# Nanobody replacements against a DsrE family protein

The target is a DsrE family protein from Alphaproteobacteria.

Target sequence: MDVMVHISSADGAAVAGPLMRALTRAGGAWGCFVTNDGVRLLDDDGIIEAMSGAARAVVCERSWEKTGRAVADCPIEKGSQTINSAMMAEARRLVSL

Starting nanobody, numbered sequentially along the chain: QVQLQESGGGLVQAGGSLRLSCAASRSNGFPLYANWYRQPPGMQRELVATIYINGYPDYADSVKGRFTISRDRARNTVYLQMNSLKPEDTGVYYCNAKIYFEGSPGGGEYWGQGTQVTVSS

Predicted starting complex, target first:
């Protein structure tokens, strides 16, 4: 994995979509892990569409549960901090939003 | 109005295979994610498989290794390949998807009418 995008707050909402689209255009493998207040980005269909180019896209399952949304409503894989740690270890570059 | 249409159900002997299809009525929609559910006779509807926005699949334990969910973006169609079918796989299979339309506010969640799968022993 070339780039991992770690999303832990809603503050990066304006940048997240454009960044993901740029990573997809660049052609390298990229992934993302969404946790804490970052789950609010999963309310934005445009950002979700931008995740279509990810080799792996994972949301912290505890953070998803706190939203109160159904399991079947989740547009990306649910996972734990174990997956977060594995993705961070594999990535050549980490970007935090 | 978008409608999802399932096809490919039928009667099959145990050990056989079926491939279900789920097509959207509009080709300009972008499926954000899709699910297959089934409703066995006399039971509640249960989730069988999911395909996420990036094409990553997930399965119920009862079908893992036997069923494969996939998507053909060019045909705007989601498939469920069902191998090694068992009588307990009998039920009505429904597709469900959230679809994004460029230029429209938000996306919508849609359900198909269902397709019957009957597995005889």

All structures and outcomes here come from computational predictions of the interface, and no affinity has been measured.

## CDR3 and the acidic helix

The first mutant changes the binder's tyrosine 100 to lysine and glycine 103 to aspartate. Tyr100 rests against target Asp45, while Gly103 has no consistent partner. Predicted affinity increases, so this becomes the running best.

Lys100 forms a salt bridge with target Glu49, whereas Asp103 makes no stable contact. Nearby, binder Asn35 gains a hydrogen bond to the backbone of target Ala72, and binder Tyr33 loses its bond to the backbone of target Asp73. A positive charge beside an acidic helix is the likeliest explanation, although the two replacements are not tested separately.

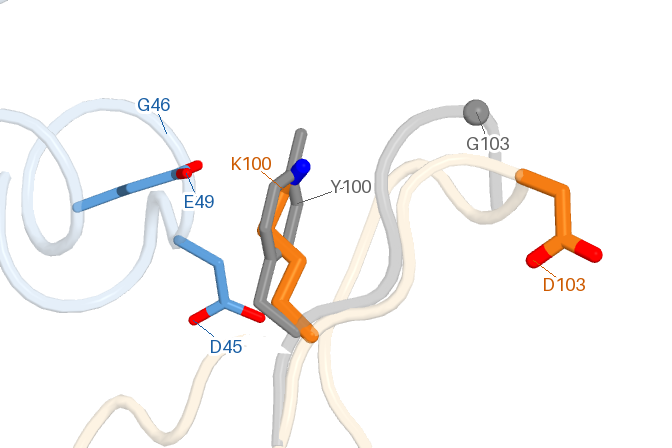
Tyrosine 100 to lysine and glycine 103 to aspartate with target Asp45, Gly46 and Glu49, showing old side chains in gray, new ones in orange and target residues in blue. The close-ups each come from a single predicted structure, whose polar contacts are dashed; the text counts only contacts that most of the models share.

## Where CDR1 and CDR2 meet the target

Next come phenylalanine 30 to methionine and asparagine 54 to leucine. Binder Phe30 lies against target Glu49 and Ser52, and binder Asn54 touches that serine and hydrogen-bonds to the backbone of target Ala54. This mutant is expected to be a much weaker binder than the running best.

It yields no reliable docked structure. Leucine cannot make a side-chain hydrogen bond and methionine lacks a flat ring, so either replacement could contribute.

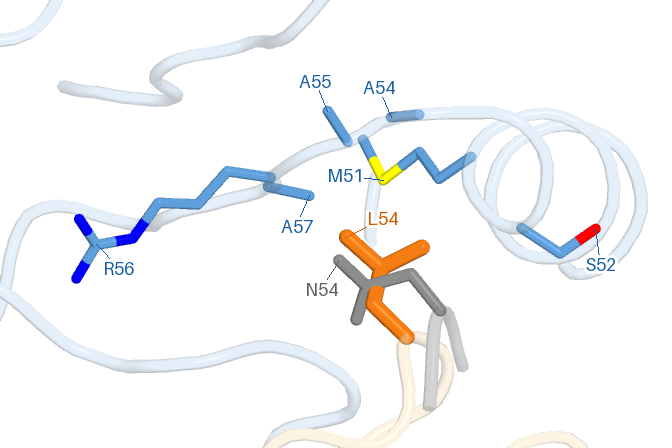
Asparagine 54 to leucine, with the target stretch from Met51 to Ala57.

Another mutant combines leucine 32 to lysine with tyrosine 52 to asparagine. Binder Leu32 sits against target Asp45, Ile48 and Glu49, while binder Tyr52 covers target Pro75, Ile76 and Glu77. Predicted affinity decreases sharply.

The model cannot place this nanobody with confidence. Lysine might seem suited to the acidic neighbors, but position 32 also meets a hydrophobic isoleucine, and the pair may give up too much nonpolar contact.

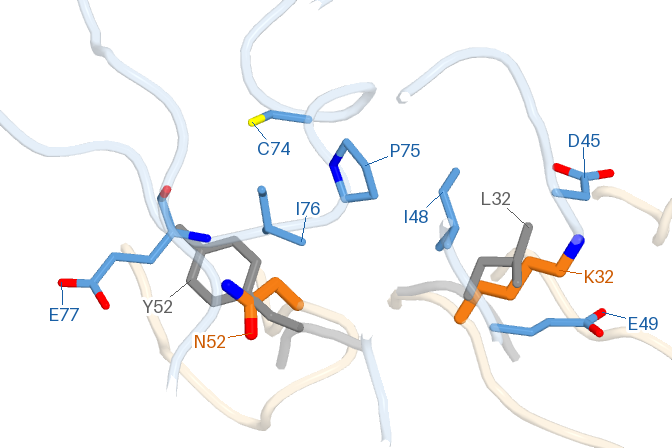
Leucine 32 to lysine and tyrosine 52 to asparagine, with target Asp45, Ile48, Glu49 and Cys74 to Glu77.

Tyrosine 52 to tryptophan and isoleucine 53 to phenylalanine enlarge adjacent binder residues. Beside Tyr52 and its patch at target Pro75 to Glu77, Ile53 nestles among target Ile48, Glu49, Met51 and Ser52, and its backbone hydrogen-bonds to that of Pro75. A far weaker binder is expected.

No trustworthy arrangement emerges. Crowding is a plausible cause, since the backbones must approach closely here and two bigger rings could hold them apart.

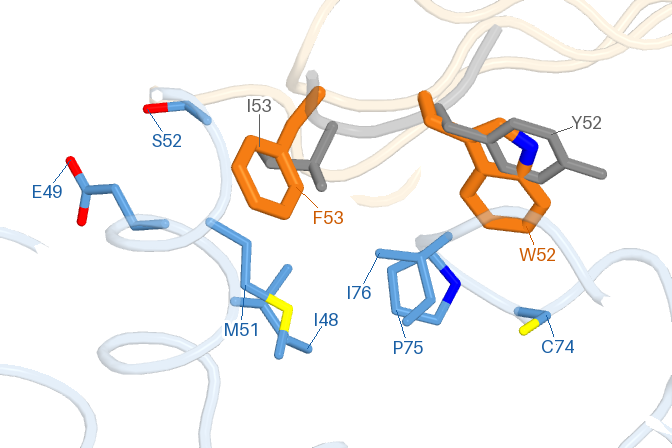
Tyrosine 52 to tryptophan and isoleucine 53 to phenylalanine, laid onto the earlier design's pose near target Ile48, Met51, Pro75 and Ile76.

Now asparagine 35 to leucine is paired with tyrosine 52 to arginine. Binder Asn35 bonds to the backbone of target Ala72, and Tyr52 lies over target Pro75 to Glu77. There is a large decrease in predicted affinity.

The docking is too uncertain to read contacts from. Leucine cannot reproduce the Asn35 hydrogen bond, which may matter, but the arginine could share responsibility.

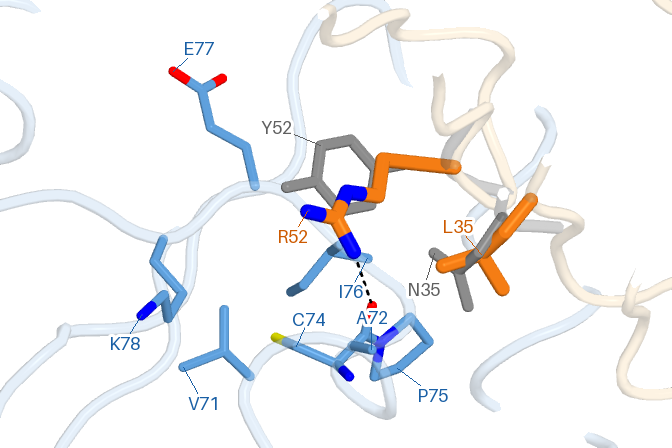
Asparagine 35 to leucine and tyrosine 52 to arginine, with target Val71, Ala72 and Cys74 to Lys78.

Tyrosine 52 to arginine appears again, this time with tyrosine 33 to histidine. Binder Tyr33 hydrogen-bonds to target Asp73 and leans on both it and Pro75, next to the Tyr52 patch. The mutant is expected to be a weaker binder.

His33 still touches Asp73 and Pro75 but bonds to the backbone of target Ala72. Arg52 keeps Pro75 and Ile76, loses Glu77 and bonds to the backbone of target Val71 and Cys74. These new bonds apparently do not make up for the two tyrosines. Since Arg52 can dock here, the previous mutant's larger loss probably involves Leu35.

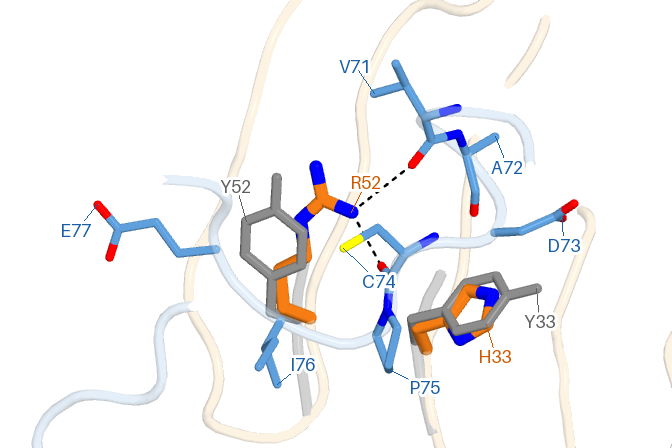
Tyrosine 33 to histidine and tyrosine 52 to arginine, with the target stretch from Val71 to Glu77.

The following mutant carries tyrosine 52 to glutamine and isoleucine 53 to leucine. The original binder pair spans target Pro75 to Glu77 and the helix face around Ile48 and Met51. Predicted affinity decreases steeply.

No credible complex is found. Leucine is the same size as isoleucine but branches farther from the backbone, so shape may matter at 53, though the glutamine's effect cannot be separated out.

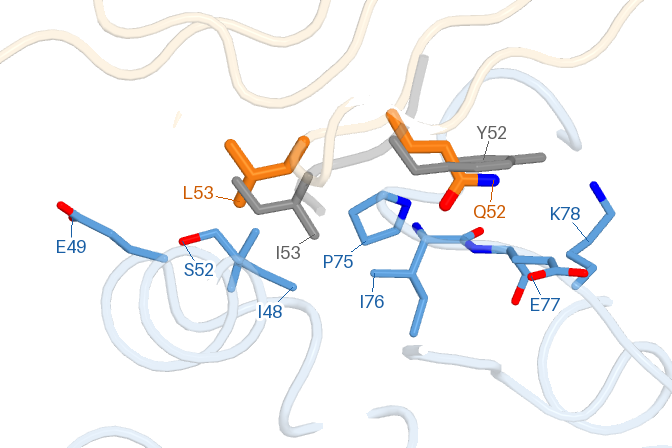
Tyrosine 52 to glutamine and isoleucine 53 to leucine, with target Ile48, Glu49, Ser52 and Pro75 to Lys78.

Tyrosine 52 to aspartate, on its own, removes the ring covering target Pro75, Ile76 and Glu77. Predicted affinity is essentially unchanged, and the running best stays.

Asp52 touches Ile76 and hydrogen-bonds to the backbone of Glu77. Binder Asn35 gains contact with target Ala72, and binder Asn54 trades its contact with target Ser52 for a bond to the Met51 backbone. Binder Ile53 loses target Glu49 and Met51. Gains and losses seem to cancel, so the ring is dispensable in this background.

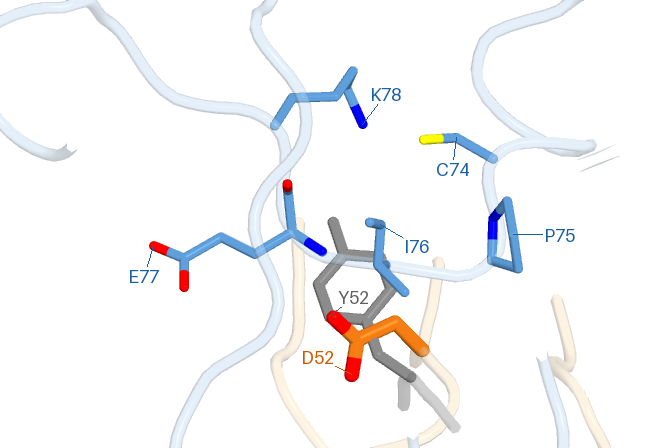
Tyrosine 52 to aspartate, with target Cys74 to Lys78.

Next are tyrosine 33 to aspartate and glycine 106 to serine. Binder Tyr33 engages target Asp73 and Pro75, while binder Gly106 only grazes target Asp45. The expectation is a weaker binder.

Asp33 finds no lasting partner, and Ser106 just brushes Asp73. The nanobody shifts, with its Asn54 bonding to the backbone of target Ala55 and its Lys98 reaching target Ala72, but its Leu32 leaves target Asp45, Ile48 and Glu49. Losing the ring and adding a negative charge near Asp73 probably both hurt.

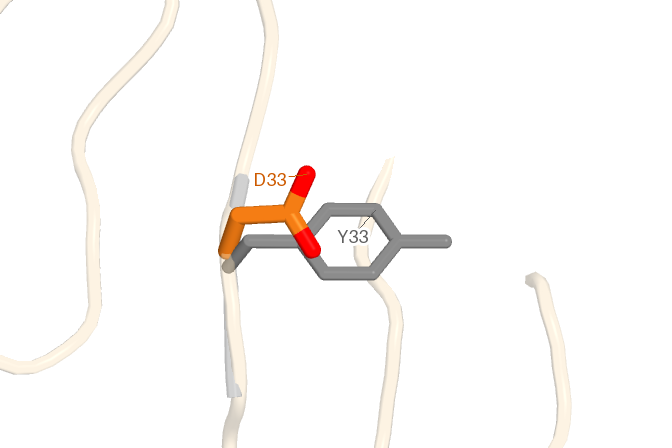
Tyrosine 33 to aspartate, with the old binder laid onto the new pose and no target residue close enough to draw.

Asparagine 54 to glycine comes with tyrosine 56 to arginine. Binder Asn54 contacts target Ser52 and the Ala54 backbone, and binder Tyr56 lies against target Arg56 and Glu77. Predicted affinity stays about level, and neither replacement is kept.

Gly54 makes only glancing contacts. The binder's new arginine forms a salt bridge with target Glu77 but also presses against the target's own Arg56, so attraction and repulsion may offset each other. The pose moves too, taking binder Leu32 off the acidic helix and onto target Pro75.

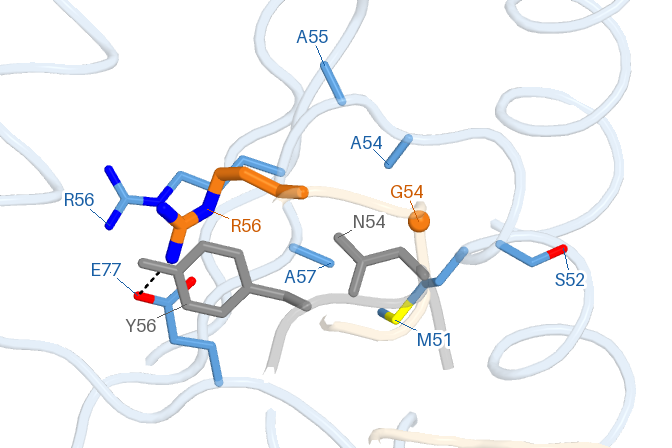
Asparagine 54 to glycine and tyrosine 56 to arginine, with target Met51, Ser52, Ala54 to Ala57 and Glu77.

Isoleucine 53 to valine trims one carbon from the binder residue that meets target Ile48, Glu49, Met51 and Ser52. This mutant is expected to be a stronger binder and becomes the running best.

Val53 gives up Glu49 but keeps the other three contacts and the backbone bond to target Pro75. As the sole replacement, it accounts for the gain. A compact side chain branched near the backbone probably fits this spot more easily, consistent with the losses in the leucine and phenylalanine mutants.

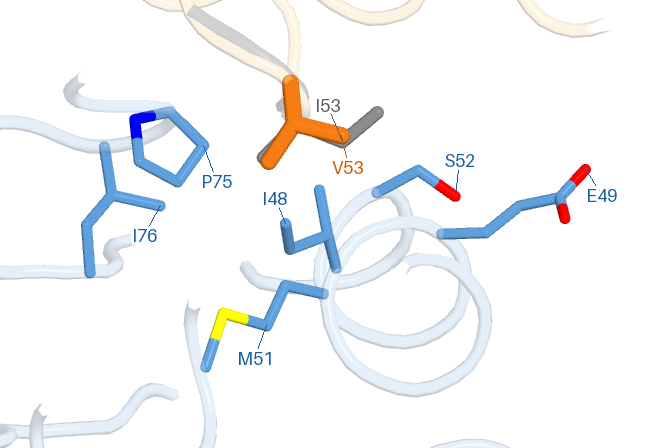
Isoleucine 53 to valine, with target Ile48, Glu49, Met51, Ser52, Pro75 and Ile76.

Tyrosine 52 to aspartate is now tried beside Val53, again removing the ring from target Pro75, Ile76 and Glu77. This time predicted affinity decreases greatly.

The model settles on no dependable pose, so contacts cannot explain the contrast. Perhaps a charge at 52 is tolerated only with the larger isoleucine next door. A replacement that is neutral in one background need not be neutral in another.

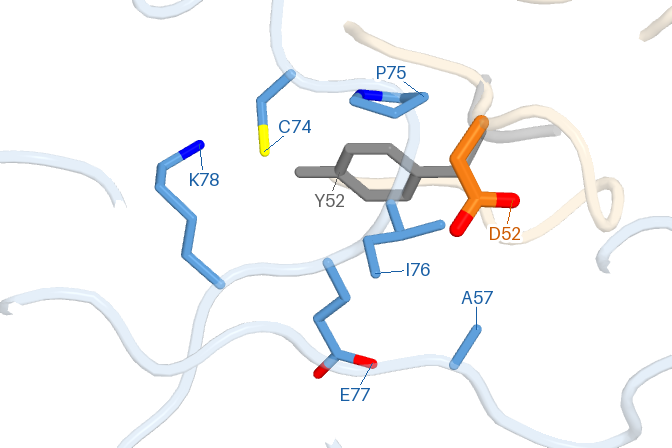
Tyrosine 52 to aspartate, laid onto the earlier design's pose near target Ala57 and Cys74 to Lys78.

Asparagine 35 to alanine and asparagine 54 to arginine alter two binder residues that hydrogen-bond to the target backbone, at Ala72 and Ala54 respectively. The result is expected to be a much weaker binder.

Its placement is unresolved. Alanine cannot make the first bond, and arginine may be too long for the second site. Glycine at 54 was tolerated in an earlier pair, so bulk there may matter more than the lost bond.

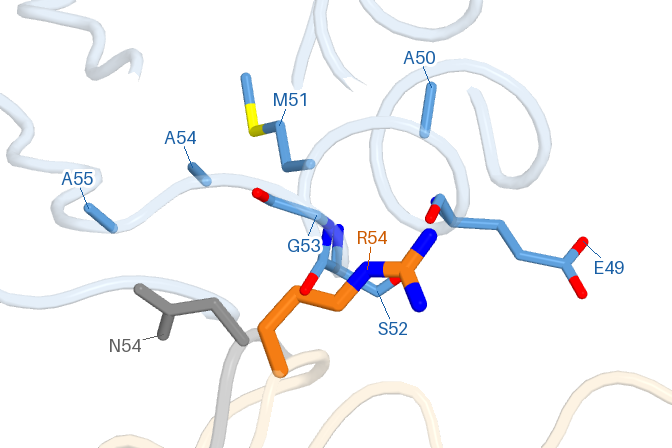
Asparagine 54 to arginine, laid onto the earlier design's pose near target Glu49 to Ala55.

Then come leucine 32 to alanine and tyrosine 56 to tryptophan. In the running best, binder Leu32 touches target Glu49 and binder Tyr56 touches target Glu77. Predicted affinity decreases by a wide margin.

Ala32 has no persistent contact, while Trp56 lies against target Arg56 and Glu77 and hydrogen-bonds to the latter. Because the tryptophan gains contacts, suspicion falls on the missing leucine, though neither replacement is isolated.

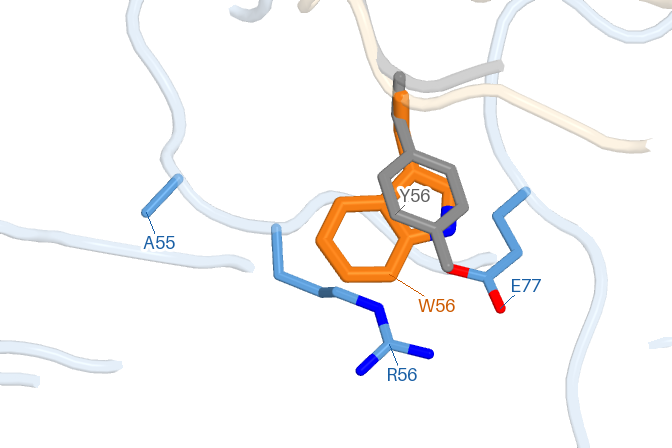
Tyrosine 56 to tryptophan, with target Ala55, Arg56 and Glu77.

## Across the three binding loops

Tyrosine 52 to threonine is combined with lysine 98 to arginine. Binder Tyr52 covers target Pro75 to Glu77, and binder Lys98 forms a salt bridge with target Asp45. Predicted affinity increases, and both replacements enter the running best.

Thr52 retains Pro75 and Ile76, while Arg98 keeps the salt bridge and also lies against Asp45. Two binder framework residues join in: Leu47 touches target Ala72, and Arg73 bonds to the backbone of target Ser52. A small, uncharged threonine may let the nanobody sit closer while arginine's broader tip holds the aspartate, but the credit belongs to the pair.

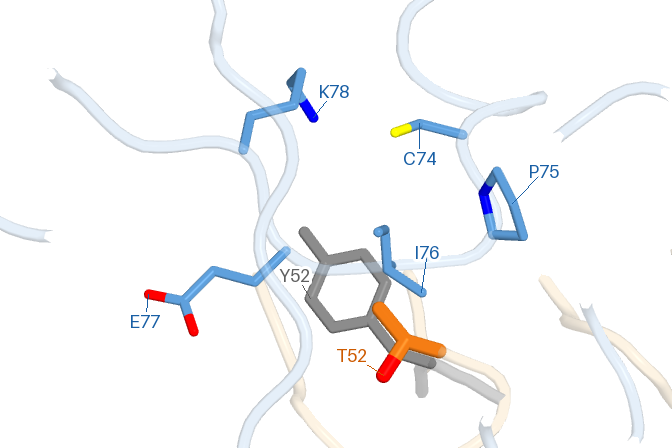
Tyrosine 52 to threonine, with target Cys74 to Lys78.

Glycine 29 to valine and phenylalanine 101 to proline affect binder positions with no regular target contact. Predicted affinity hardly moves, and the running best is retained.

Neither new residue engages the target, which probably explains the small effect. Binder Arg73 loses its bond to the backbone of target Ser52 at little apparent cost.

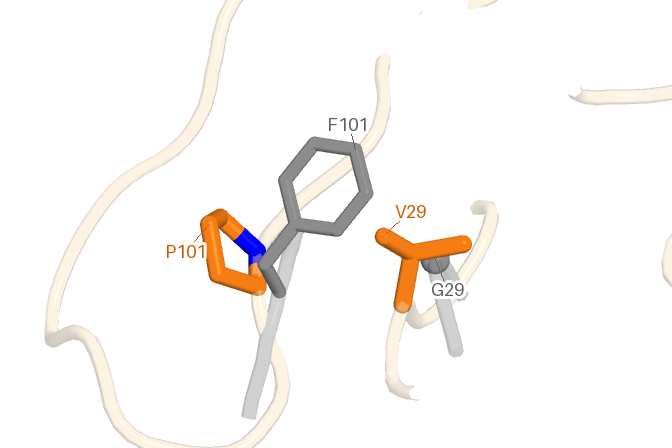
Glycine 29 to valine and phenylalanine 101 to proline, with no target residue close enough to draw.

Asparagine 35 to phenylalanine is paired with glycine 107 to leucine. Binder Asn35 touches target Ala72 and bonds to its backbone, while the backbone of binder Gly107 bonds to target Asp45. This mutant is expected to be a weaker binder.

Phe35 touches Ala72 without the hydrogen bond. Leu107 keeps its backbone bond and adds contacts with target Asp45 and Ile48, both of which binder Leu32 loses. Binder Phe30 also leaves target Glu49. The added bulk may displace CDR1, outweighing new contacts such as a salt bridge from binder Arg98 to target Asp73.

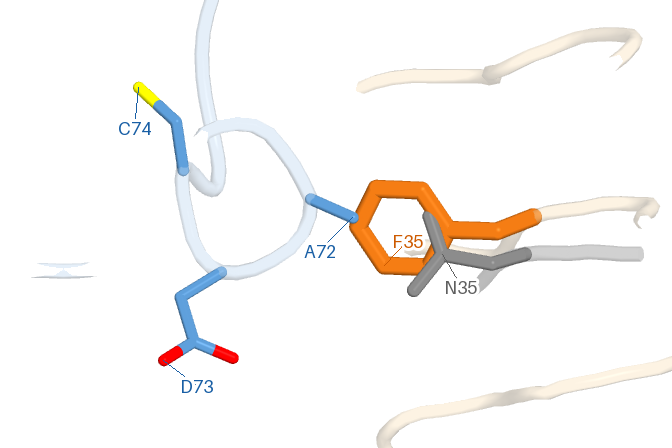
Asparagine 35 to phenylalanine, with target Ala72, Asp73 and Cys74.

## The whole interface

The best design overall carries tyrosine 52 to threonine, isoleucine 53 to valine, lysine 98 to arginine, tyrosine 100 to lysine and glycine 103 to aspartate. It is expected to be a much stronger binder than the starting nanobody, and its interface is modelled with confidence.

Final sequence: QVQLQESGGGLVQAGGSLRLSCAASRSNGFPLYANWYRQPPGMQRELVATITVNGYPDYADSVKGRFTISRDRARNTVYLQMNSLKPEDTGVYYCNARIKFEDSPGGGEYWGQGTQVTVSS

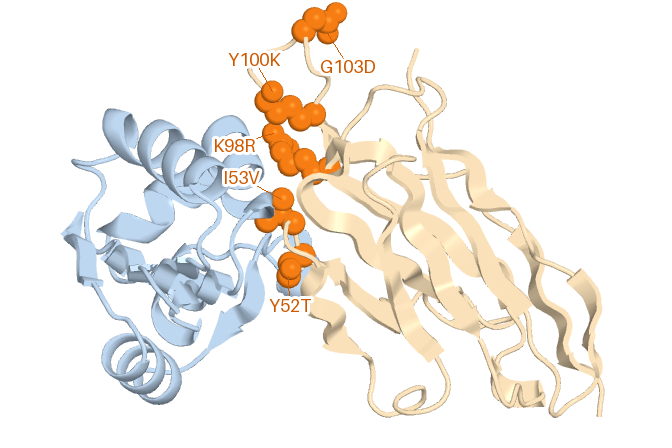
The final complex, with the target pale blue, the binder pale orange and side chains that differ from the start as orange spheres.

The predictions favor positive charge facing target Asp45 and Glu49, supplied by binder Arg98 and Lys100, with Phe30 and Leu32 resting on the same helix and Gly107 offering its backbone. In CDR2 they favor a compact valine at 53 against target Ile48, Met51 and Ser52, with its backbone bonded to Pro75. Beside it, a small, uncharged threonine at 52 suits target Pro75 and Ile76, at least together with Arg98. Binder Tyr33 supplies a ring over target Asp73 and Pro75, Asn35 and Asn54 offer short polar side chains to the target backbone, and Tyr56 rests on target Glu77.

Judging largely from paired replacements, the predictions argue against bulk at binder positions 53, 54 and 107, against giving up Leu32, Tyr33 or Asn35, and against negative charge at 33. Aspartate at 52 is also disfavored once Val53 is present.